Redesigning a minibinder for a NadR/Ttd14 AAA domain

The starting design is an 85-residue helical minibinder that lays its fifth helix against a NadR/Ttd14 AAA domain-containing protein from Chloroflexota. Every structure and effect on binding here is a model's prediction, not a measurement.

Target, possibly one domain of the protein: MLVVVVGPCGSGKSTLVARLQTAGYQARAVAQEHSRIPELWRHGGQPDALIYLDASPSTITYRRQNDFPRWLYDKQVRRLESARQHATLYLQTDDLAAAVVQQRVLEHLEQTTTSTTDEAGRADHVQRPGIRRDAALD

Starting design: QEITADDIDRALRRVMADEEFRRKMPASSRLREAMRGLRENVALFRKISPSFLEDILVFDVMMALVEFLGTPGESFEDFIRRKAQ

Modelled complex:
Amino acid sequence: MLVVVVGPCGSGKSTLVARLQTAGYQARAVAQEHSRIPELWRHGGQPDALIYLDASPSTITYRRQNDFPRWLYDKQVRRLESARQHATLYLQTDDLAAAVVQQRVLEHLEQTTTSTTDEAGRADHVQRPGIRRDAALD
Amino acid sequence: QEITADDIDRALRRVMADEEFRRKMPASSRLREAMRGLRENVALFRKISPSFLEDILVFDVMMALVEFLGTPGESFEDFIRRKAQ
Repeated sequence: MLVVVVGPCGSGKSTLVARLQTAGYQARAVAQEHSRIPELWRHGGQPDALIYLDASPSTITYRRQNDFPRWLYDKQVRRLESARQHATLYLQTDDLAAAVVQQRVLEHLEQTTTSTTDEAGRADHVQRPGIRRDAALD
Repeated sequence: QEITADDIDRALRRVMADEEFRRKMPASSRLREAMRGLRENVALFRKISPSFLEDILVFDVMMALVEFLGTPGESFEDFIRRKAQ
């Protein structure tokens, strides 16, 4: 399973990716918000899950400790348009702790794995990858 | 494959050609200070923008200029050291 994380600056992409990698997922952040290539997020392989983390300009200003004006945020959002359209999960993170963001993403990934591997007679017995940290050591 | 001063010059030319940036960020002495400061502090800027992809570098340069101009009372040297932390 390939997981790609996108979103504007200050949305928490790097933190989420680090947590998912610790949980044993093949996850990466893509700087789609900085690129005029419309589907940079798809380069290197079609993701099975595309996670869009959002934050308001005021939250970004607070997290970055610099003014982040609305017009700059809007410029990033325009570059993220395709990723937003194709996102399998969208999270607005202004009021979410990083642990809550992680938990919601892990739940989404478990549901995606169940749907992808859903076969006749198979139940939701797929072990959550976040519980098996040792599996990420290879 | 480190970002060079020439890469920053090319990125600055692309930022200054962006119509939205020009409209929002008119010419000023602080803008000129920031442009000079980026050229003079390439090593610190590499910590902020490690990417050699030109589109990403162009946006990172734009962000640095906008953020510096929105932070009155801070010298460019103090700004870039703080961002490079």

That helix runs from the target's His34 past Leu72 to Arg64, while the binder's second helix covers the target's Trp71. Each design alters the template, the best sequence so far. Below, changed residues are the binder's, and the residues they touch are the target's.

Design 1 changes Lys24 to Glu, Met63 to Leu and Thr71 to Ser. Lys24 rests on Trp71, Met63 meets Cys9, His34 and Leu72, and Thr71 hydrogen-bonds to Asn66. Is predicted binding tighter or looser?

Result: Tighter, and this becomes the template. Glu24 stays on Trp71, Leu63 shifts to Phe68, and Ser71 only grazes Asn66, which gains a backbone hydrogen bond with the binder's Glu67. Glutamate may suit this basic surface, though no change is tested alone.

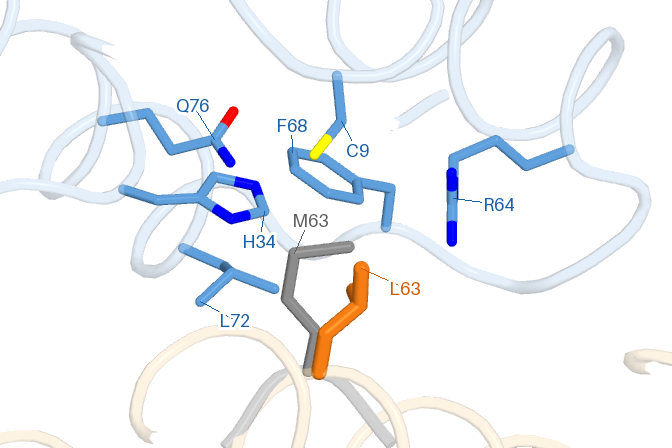
Met63 to Leu near the target's Cys9, His34, Phe68 and Leu72, with the old side chain gray, the new orange and the target blue. The close-ups each come from a single predicted structure, whose polar contacts are dashed; some don't hold up in repeat predictions, and the text doesn't count them.

Design 2 changes Arg14 to Lys, Ile56 to Leu and Asp60 to Gln. Arg14 sits near Arg36, Ile56 touches Ala31 and His34, and Asp60 hydrogen-bonds to His34. Is this modelled as affinity-enhancing, affinity-reducing or neutral?

Result: Affinity-enhancing, so all three carry forward. Lys14 stays clear of the target, Leu56 adds Ser35, and Gln60 leans on His34. The binder's Asp55 gains a hydrogen bond to Ser35. Less repulsion and a snugger fit could both contribute.

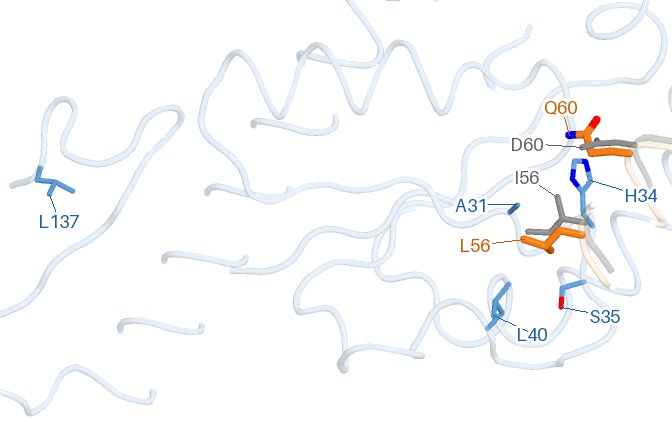
Ile56 to Leu and Asp60 to Gln beside the target's Ala31, His34 and Ser35.

Design 3 changes Leu56 to Asp, Phe59 to Tyr and Gln60 to Asp. All three touch His34, and Phe59 also reaches Leu72, Lys75, Gln76 and Arg79. Where is it predicted to stand against the template?

Result: Far behind. Tyr59 hydrogen-bonds to Gln76, but Asp56 keeps only His34 and Asp60 disengages. A charge probably substitutes poorly for leucine's nonpolar contact.

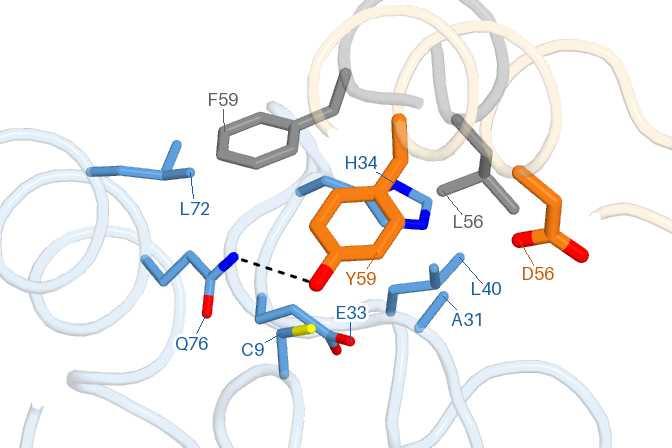
Phe59 to Tyr and Leu56 to Asp near the target's Ala31, His34 and Gln76.

Design 4 changes the central Phe59 to Gln, Leu63 (against Phe68) to Val and Ser71 (grazing Asn66) to Glu. Is predicted binding preserved?

Result: No, it is greatly reduced. The binder sits differently, with Gln59 bonding to Ala31's backbone, Val63 on His34 and Glu71 free. Losing nonpolar bulk may unseat the helix.

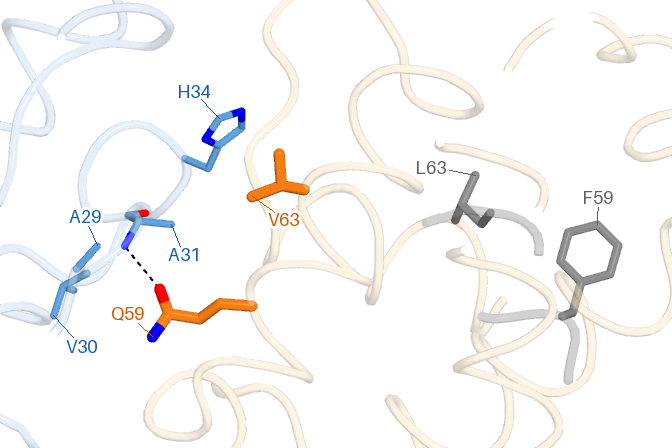
Phe59 to Gln and Leu63 to Val near the target's Ala31 and His34, with the old binder laid onto the new pose.

Design 5 changes Phe21 to Met, Phe59 to Tyr and Glu67 to Asp. Phe21 brushes Trp71, Phe59 lies between His34 and Leu72, and Glu67 pairs with Arg64. Is modelled binding tightened or loosened?

Result: Seemingly neither, and the template stays. Met21 meets Trp71 and Lys75, Tyr59 hydrogen-bonds to Glu33 and Gln76, and Asp67 keeps the salt bridge. Retaining both ring and acid may explain the tolerance.

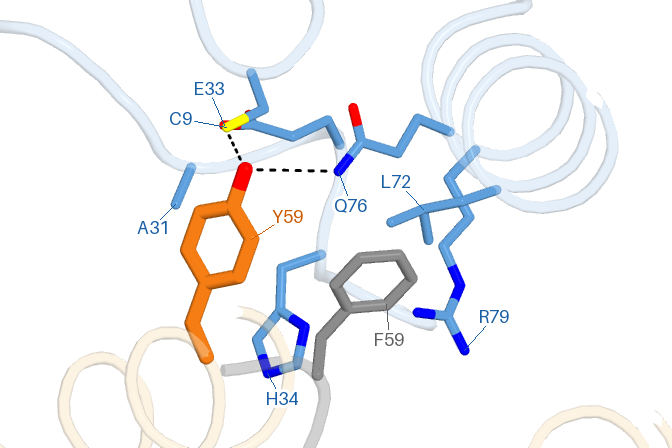
Phe59 to Tyr among the target's Glu33, His34 and Gln76.

Design 6 changes Phe59 to Lys, Val66 to Ile and Ser71 to Asp. Phe59 and Val66 share Leu72, and Ser71 skims Asn66. Is it a tighter or looser binder in the model?

Result: Much looser, with no reliable placement. Lysine near Lys75 and Arg79 is a plausible culprit, but there are no contacts to check.

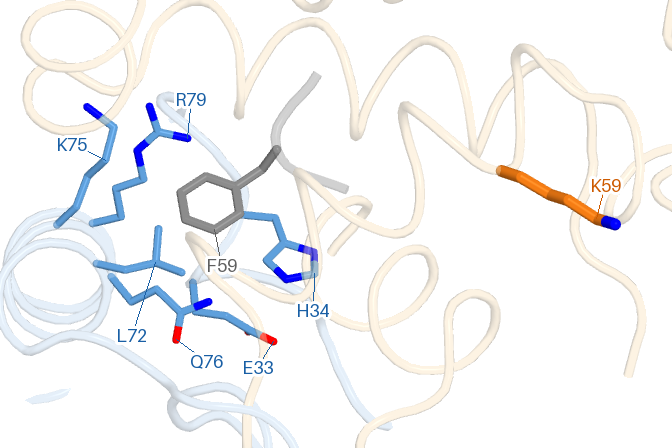
Phe59 to Lys, overlaid on the earlier pose, near the target's His34, Lys75 and Arg79.

Design 7 changes Asp18 to Glu, Glu67 to Gly and Lys83 to Glu. Asp18 pairs with Lys75, while Glu67 and Lys83 both engage Arg64 and Asn66. How is its predicted effect on affinity classed?

Result: Strongly affinity-reducing. Glu18 keeps its salt bridge and Glu83 forms one with Arg64, but Gly67 makes almost no contact. Glycine may also destabilize the helix.

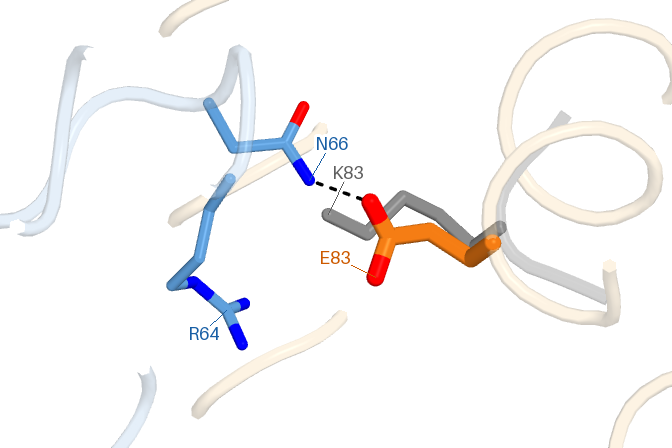
Lys83 to Glu beside the target's Arg64 and Asn66.

Design 8 changes Glu20 to Leu, Glu24 to Tyr and the central Phe59 to Tyr. Both glutamates touch Trp71, and Glu20 pairs with Lys75 and Arg78. Where does the prediction place it?

Result: Far behind the template. Leu20 and Tyr24 still touch Trp71, and Tyr59 bonds to Gln76, but both salt bridges vanish. Since design 5 tolerates Tyr59, the lost acids are likelier causes.

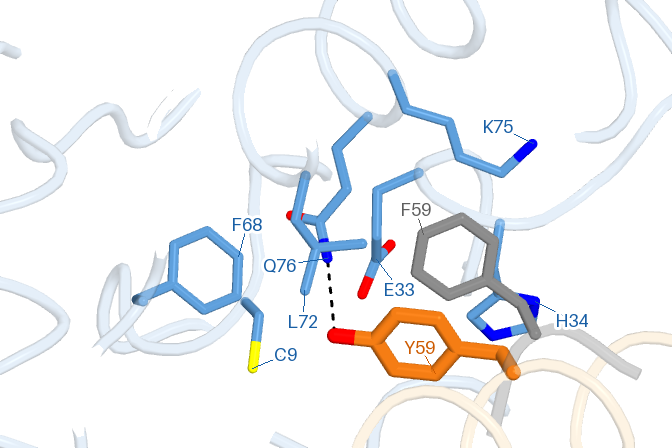
Phe59 to Tyr near the target's Cys9, His34 and Gln76.

Design 9 changes Glu20 to Gln and Glu24 to Ile, both on Trp71, and Glu67, the partner of Arg64, to Arg. Is binding expected to hold?

Result: No, it falls sharply, and the model cannot settle on a pose. Removing three acids and adding a base probably clashes with this positive surface.

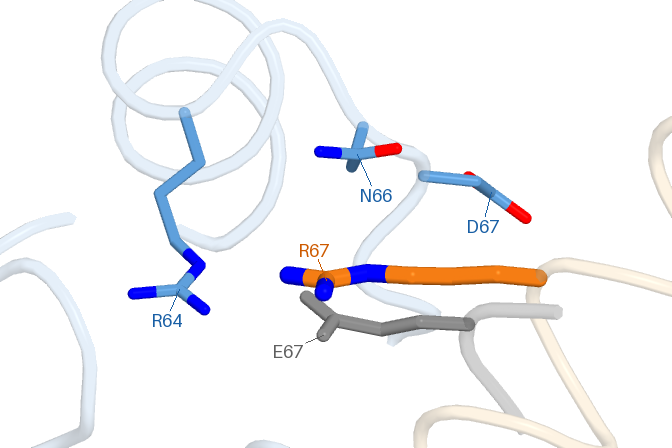
Glu67 to Arg near the target's Arg64, Asn66 and Asp67.

Design 10 changes Asp55 to Asn, the central Phe59 to Asp and Arg82 to Ile. Asp55 holds Ser35 and Arg36, and Arg82 hydrogen-bonds to Gln65 and Asn66. Does predicted binding tighten or loosen?

Result: It loosens greatly. Asn55 keeps Ser35 and Asp59 pairs with Arg79, but Ile82 loses contact. One salt bridge seemingly cannot repay the lost ring and hydrogen bonds.

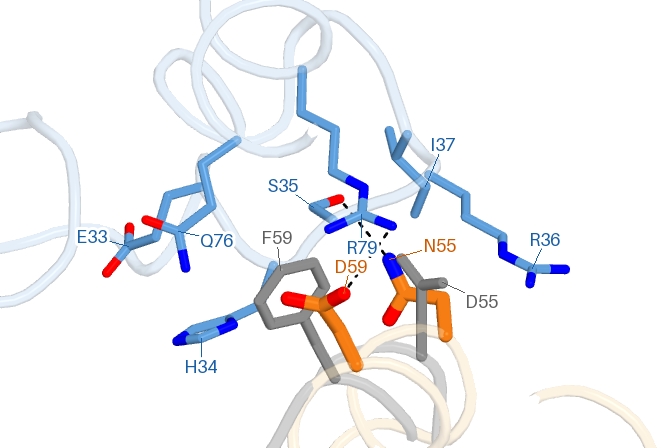
Phe59 to Asp and Asp55 to Asn near the target's His34, Ser35 and Arg79.

Design 11 changes Leu56 to Tyr, Met62 to Gly and Glu67 to Ser. Leu56 covers Ala31, His34 and Ser35, Met62 meets Trp71 and Lys75, and Glu67 pairs with Arg64. Is the predicted grip tighter or looser?

Result: Much looser. Tyr56 misses Ser35, Gly62 touches nothing, and Ser67 lacks the salt bridge. The losses along this helix probably add up.

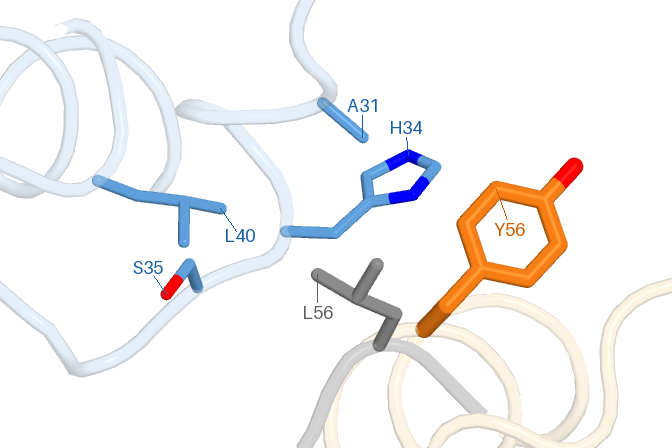
Leu56 to Tyr beside the target's Ala31, His34 and Ser35.

Design 12 changes Glu20 to Ala, Asp55 to Glu and Phe79 to Val. Glu20 pairs with Lys75 and Arg78, Asp55 bonds to Ser35, and Phe79 grazes Asn66. Is computed affinity enhanced, reduced or unchanged?

Result: Greatly reduced. Those salt bridges and the Ser35 bond disappear, and the binder's Arg82 releases Gln65 and Asn66. Val79, now out of contact, may support that corner less well.

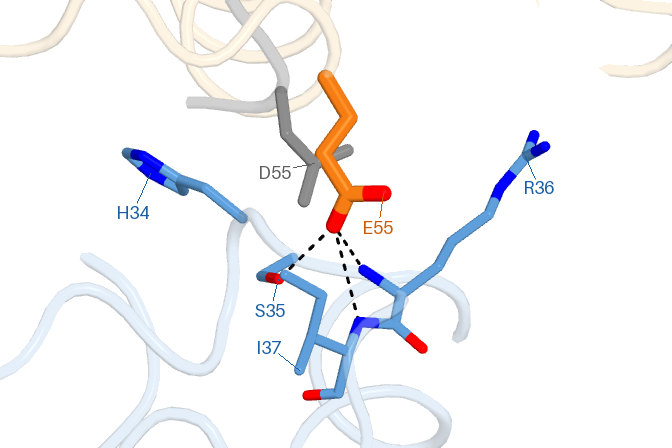
Asp55 to Glu beside the target's Ser35 and Arg36.

Design 13 changes Glu20 to Lys, Glu67 to Asp and Arg82 to Phe. These hold Lys75 and Arg78, Arg64, and Gln65 and Asn66, respectively. How does its predicted binding compare?

Result: Far behind the template, without a trustworthy pose. Design 5 tolerates Asp67, so suspicion falls on the charge reversal and the loss of arginine's hydrogen bonds.

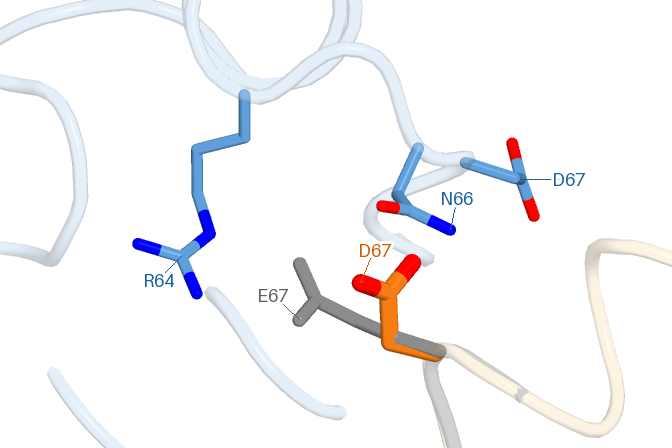
Glu67 to Asp, overlaid on the earlier pose, near the target's Arg64 and Asn66.

Design 14 changes the central Phe59 to Lys, Arg82 to Ala and Lys83 to Glu. The latter two hydrogen-bond to the target's loop around Asn66. Is modelled binding preserved?

Result: No, it drops steeply, and no dependable complex emerges. Disturbing the center and the edge together may be too much.

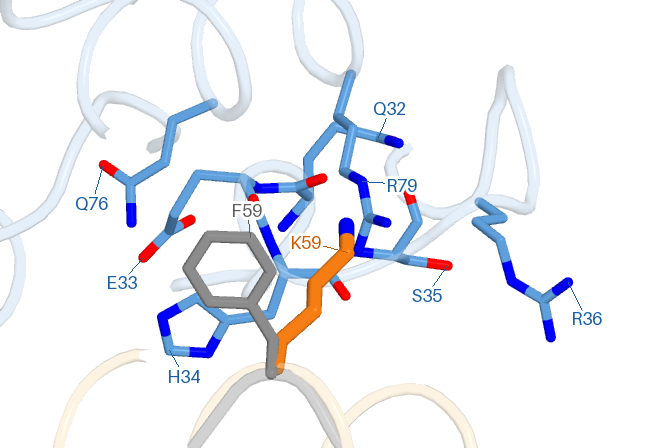
Phe59 to Lys, overlaid on the earlier pose, near the target's His34, Gln76 and Arg79.

Design 15 changes the central Phe59 to His, Leu63 (on Phe68) to Arg and Arg82 (bonded to Gln65 and Asn66) to Glu. Is binding expected to tighten or loosen?

Result: To loosen considerably. His59 hydrogen-bonds to Gln76 and Arg79, but Glu82 disengages and Arg63 crowds Arg64, where repulsion is likely.

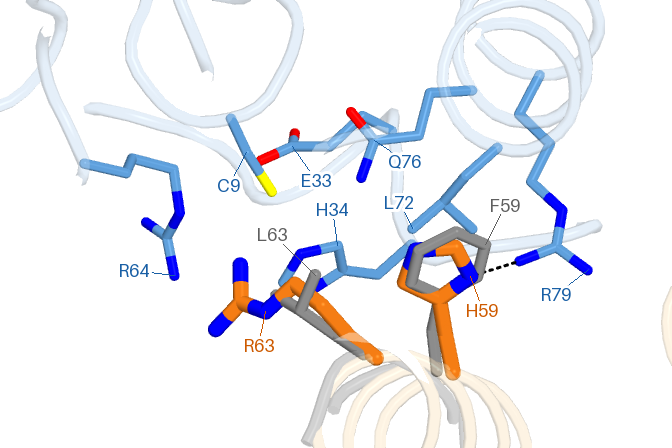
Phe59 to His and Leu63 to Arg near the target's Arg64, Gln76 and Arg79.

Design 16 changes Gln60 to His, Val66 to Ile and Phe79 to Asn. Gln60 touches His34, Val66 meets Pro69, Trp71 and Leu72, and Phe79 skims Asn66. Is the prediction tighter or looser?

Result: Much looser. His60 and Asn79 make no lasting contact, and Ile66 loses Leu72. Isoleucine may fit poorly, or Asn79 may weaken the binder's fold.

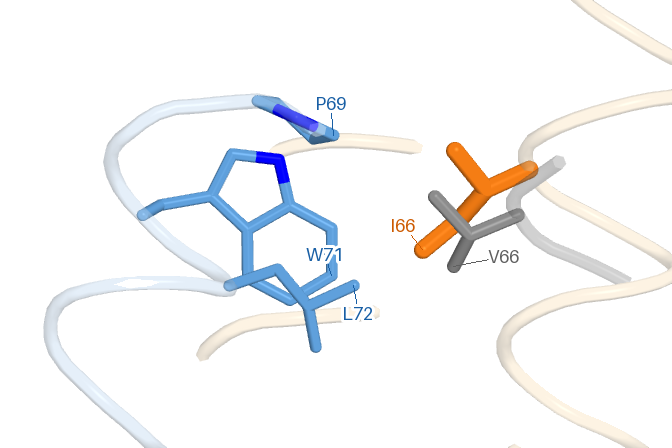
Val66 to Ile against the target's Pro69, Trp71 and Leu72.

Design 17 changes Gln60 (on His34) to His, Leu63 (on Phe68) to Lys and Phe79 (near Asn66) to Tyr. What is the predicted effect on affinity?

Result: Strongly reducing. His60 and Tyr79 roughly keep the old contacts, while Lys63 leaves Phe68 for Cys9 and Arg64. As in design 15, repulsion is a likely cause.

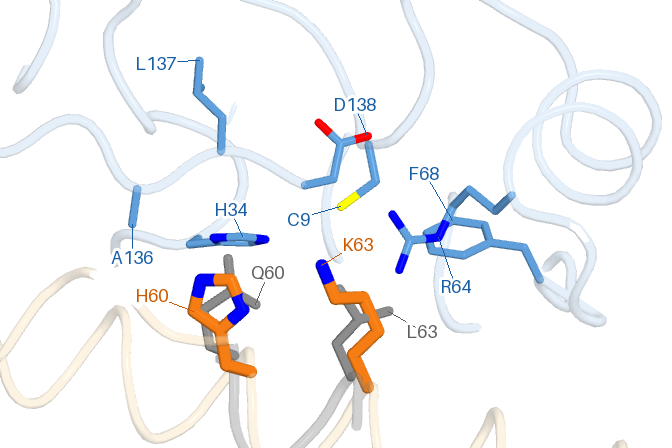
Leu63 to Lys and Gln60 to His near the target's Cys9, His34 and Arg64.

Design 18 changes Asp55 to Val, Leu56 to Gln and Lys83 to Asp. The first two grip the target around Ser35, and Lys83 hydrogen-bonds to Arg64 and Asn66. Where does the model put it?

Result: Far behind the template, with its placement uncertain. Both ends of the interface may lose their hold.

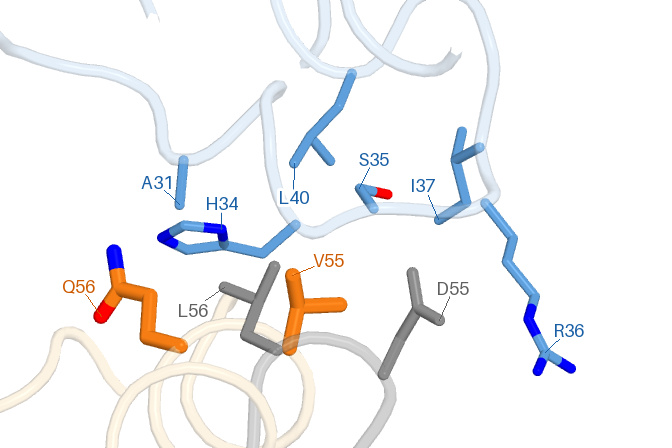
Asp55 to Val and Leu56 to Gln near the target's His34, Ser35 and Arg36.

The best overall is design 2, which carries six changes and is predicted to bind far better than the start, with a confidently modelled interface.

Final design: QEITADDIDRALRKVMADEEFRREMPASSRLREAMRGLRENVALFRKISPSFLEDLLVFQVMLALVEFLGSPGESFEDFIRRKAQ

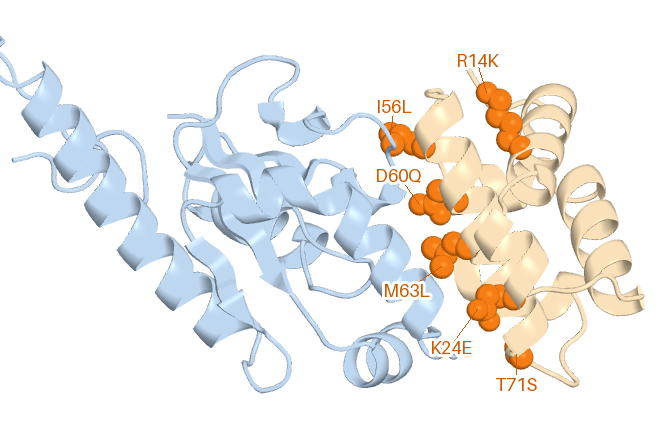
The final complex, with the target pale blue, the binder pale orange and changed side chains as orange spheres.

Although changes always come in threes, the predictions favor a consistent pattern. The binder's center wants Phe59, or possibly Tyr, by the target's His34, with nonpolar Leu56, Met62, Leu63 and Val66 along the same helix. Acids at binder positions 18, 20 and 67 answer the target's Lys75, Arg78 and Arg64. At the edges, the binder's Asp55 hydrogen-bonds to the target's Ser35 and Arg36, and its Arg82 and Lys83 to the loop around the target's Asn66. The predictions argue against positive charge at binder positions 20, 59, 63 and 67, glycine in the contact helix, and trading the central ring for a smaller polar group.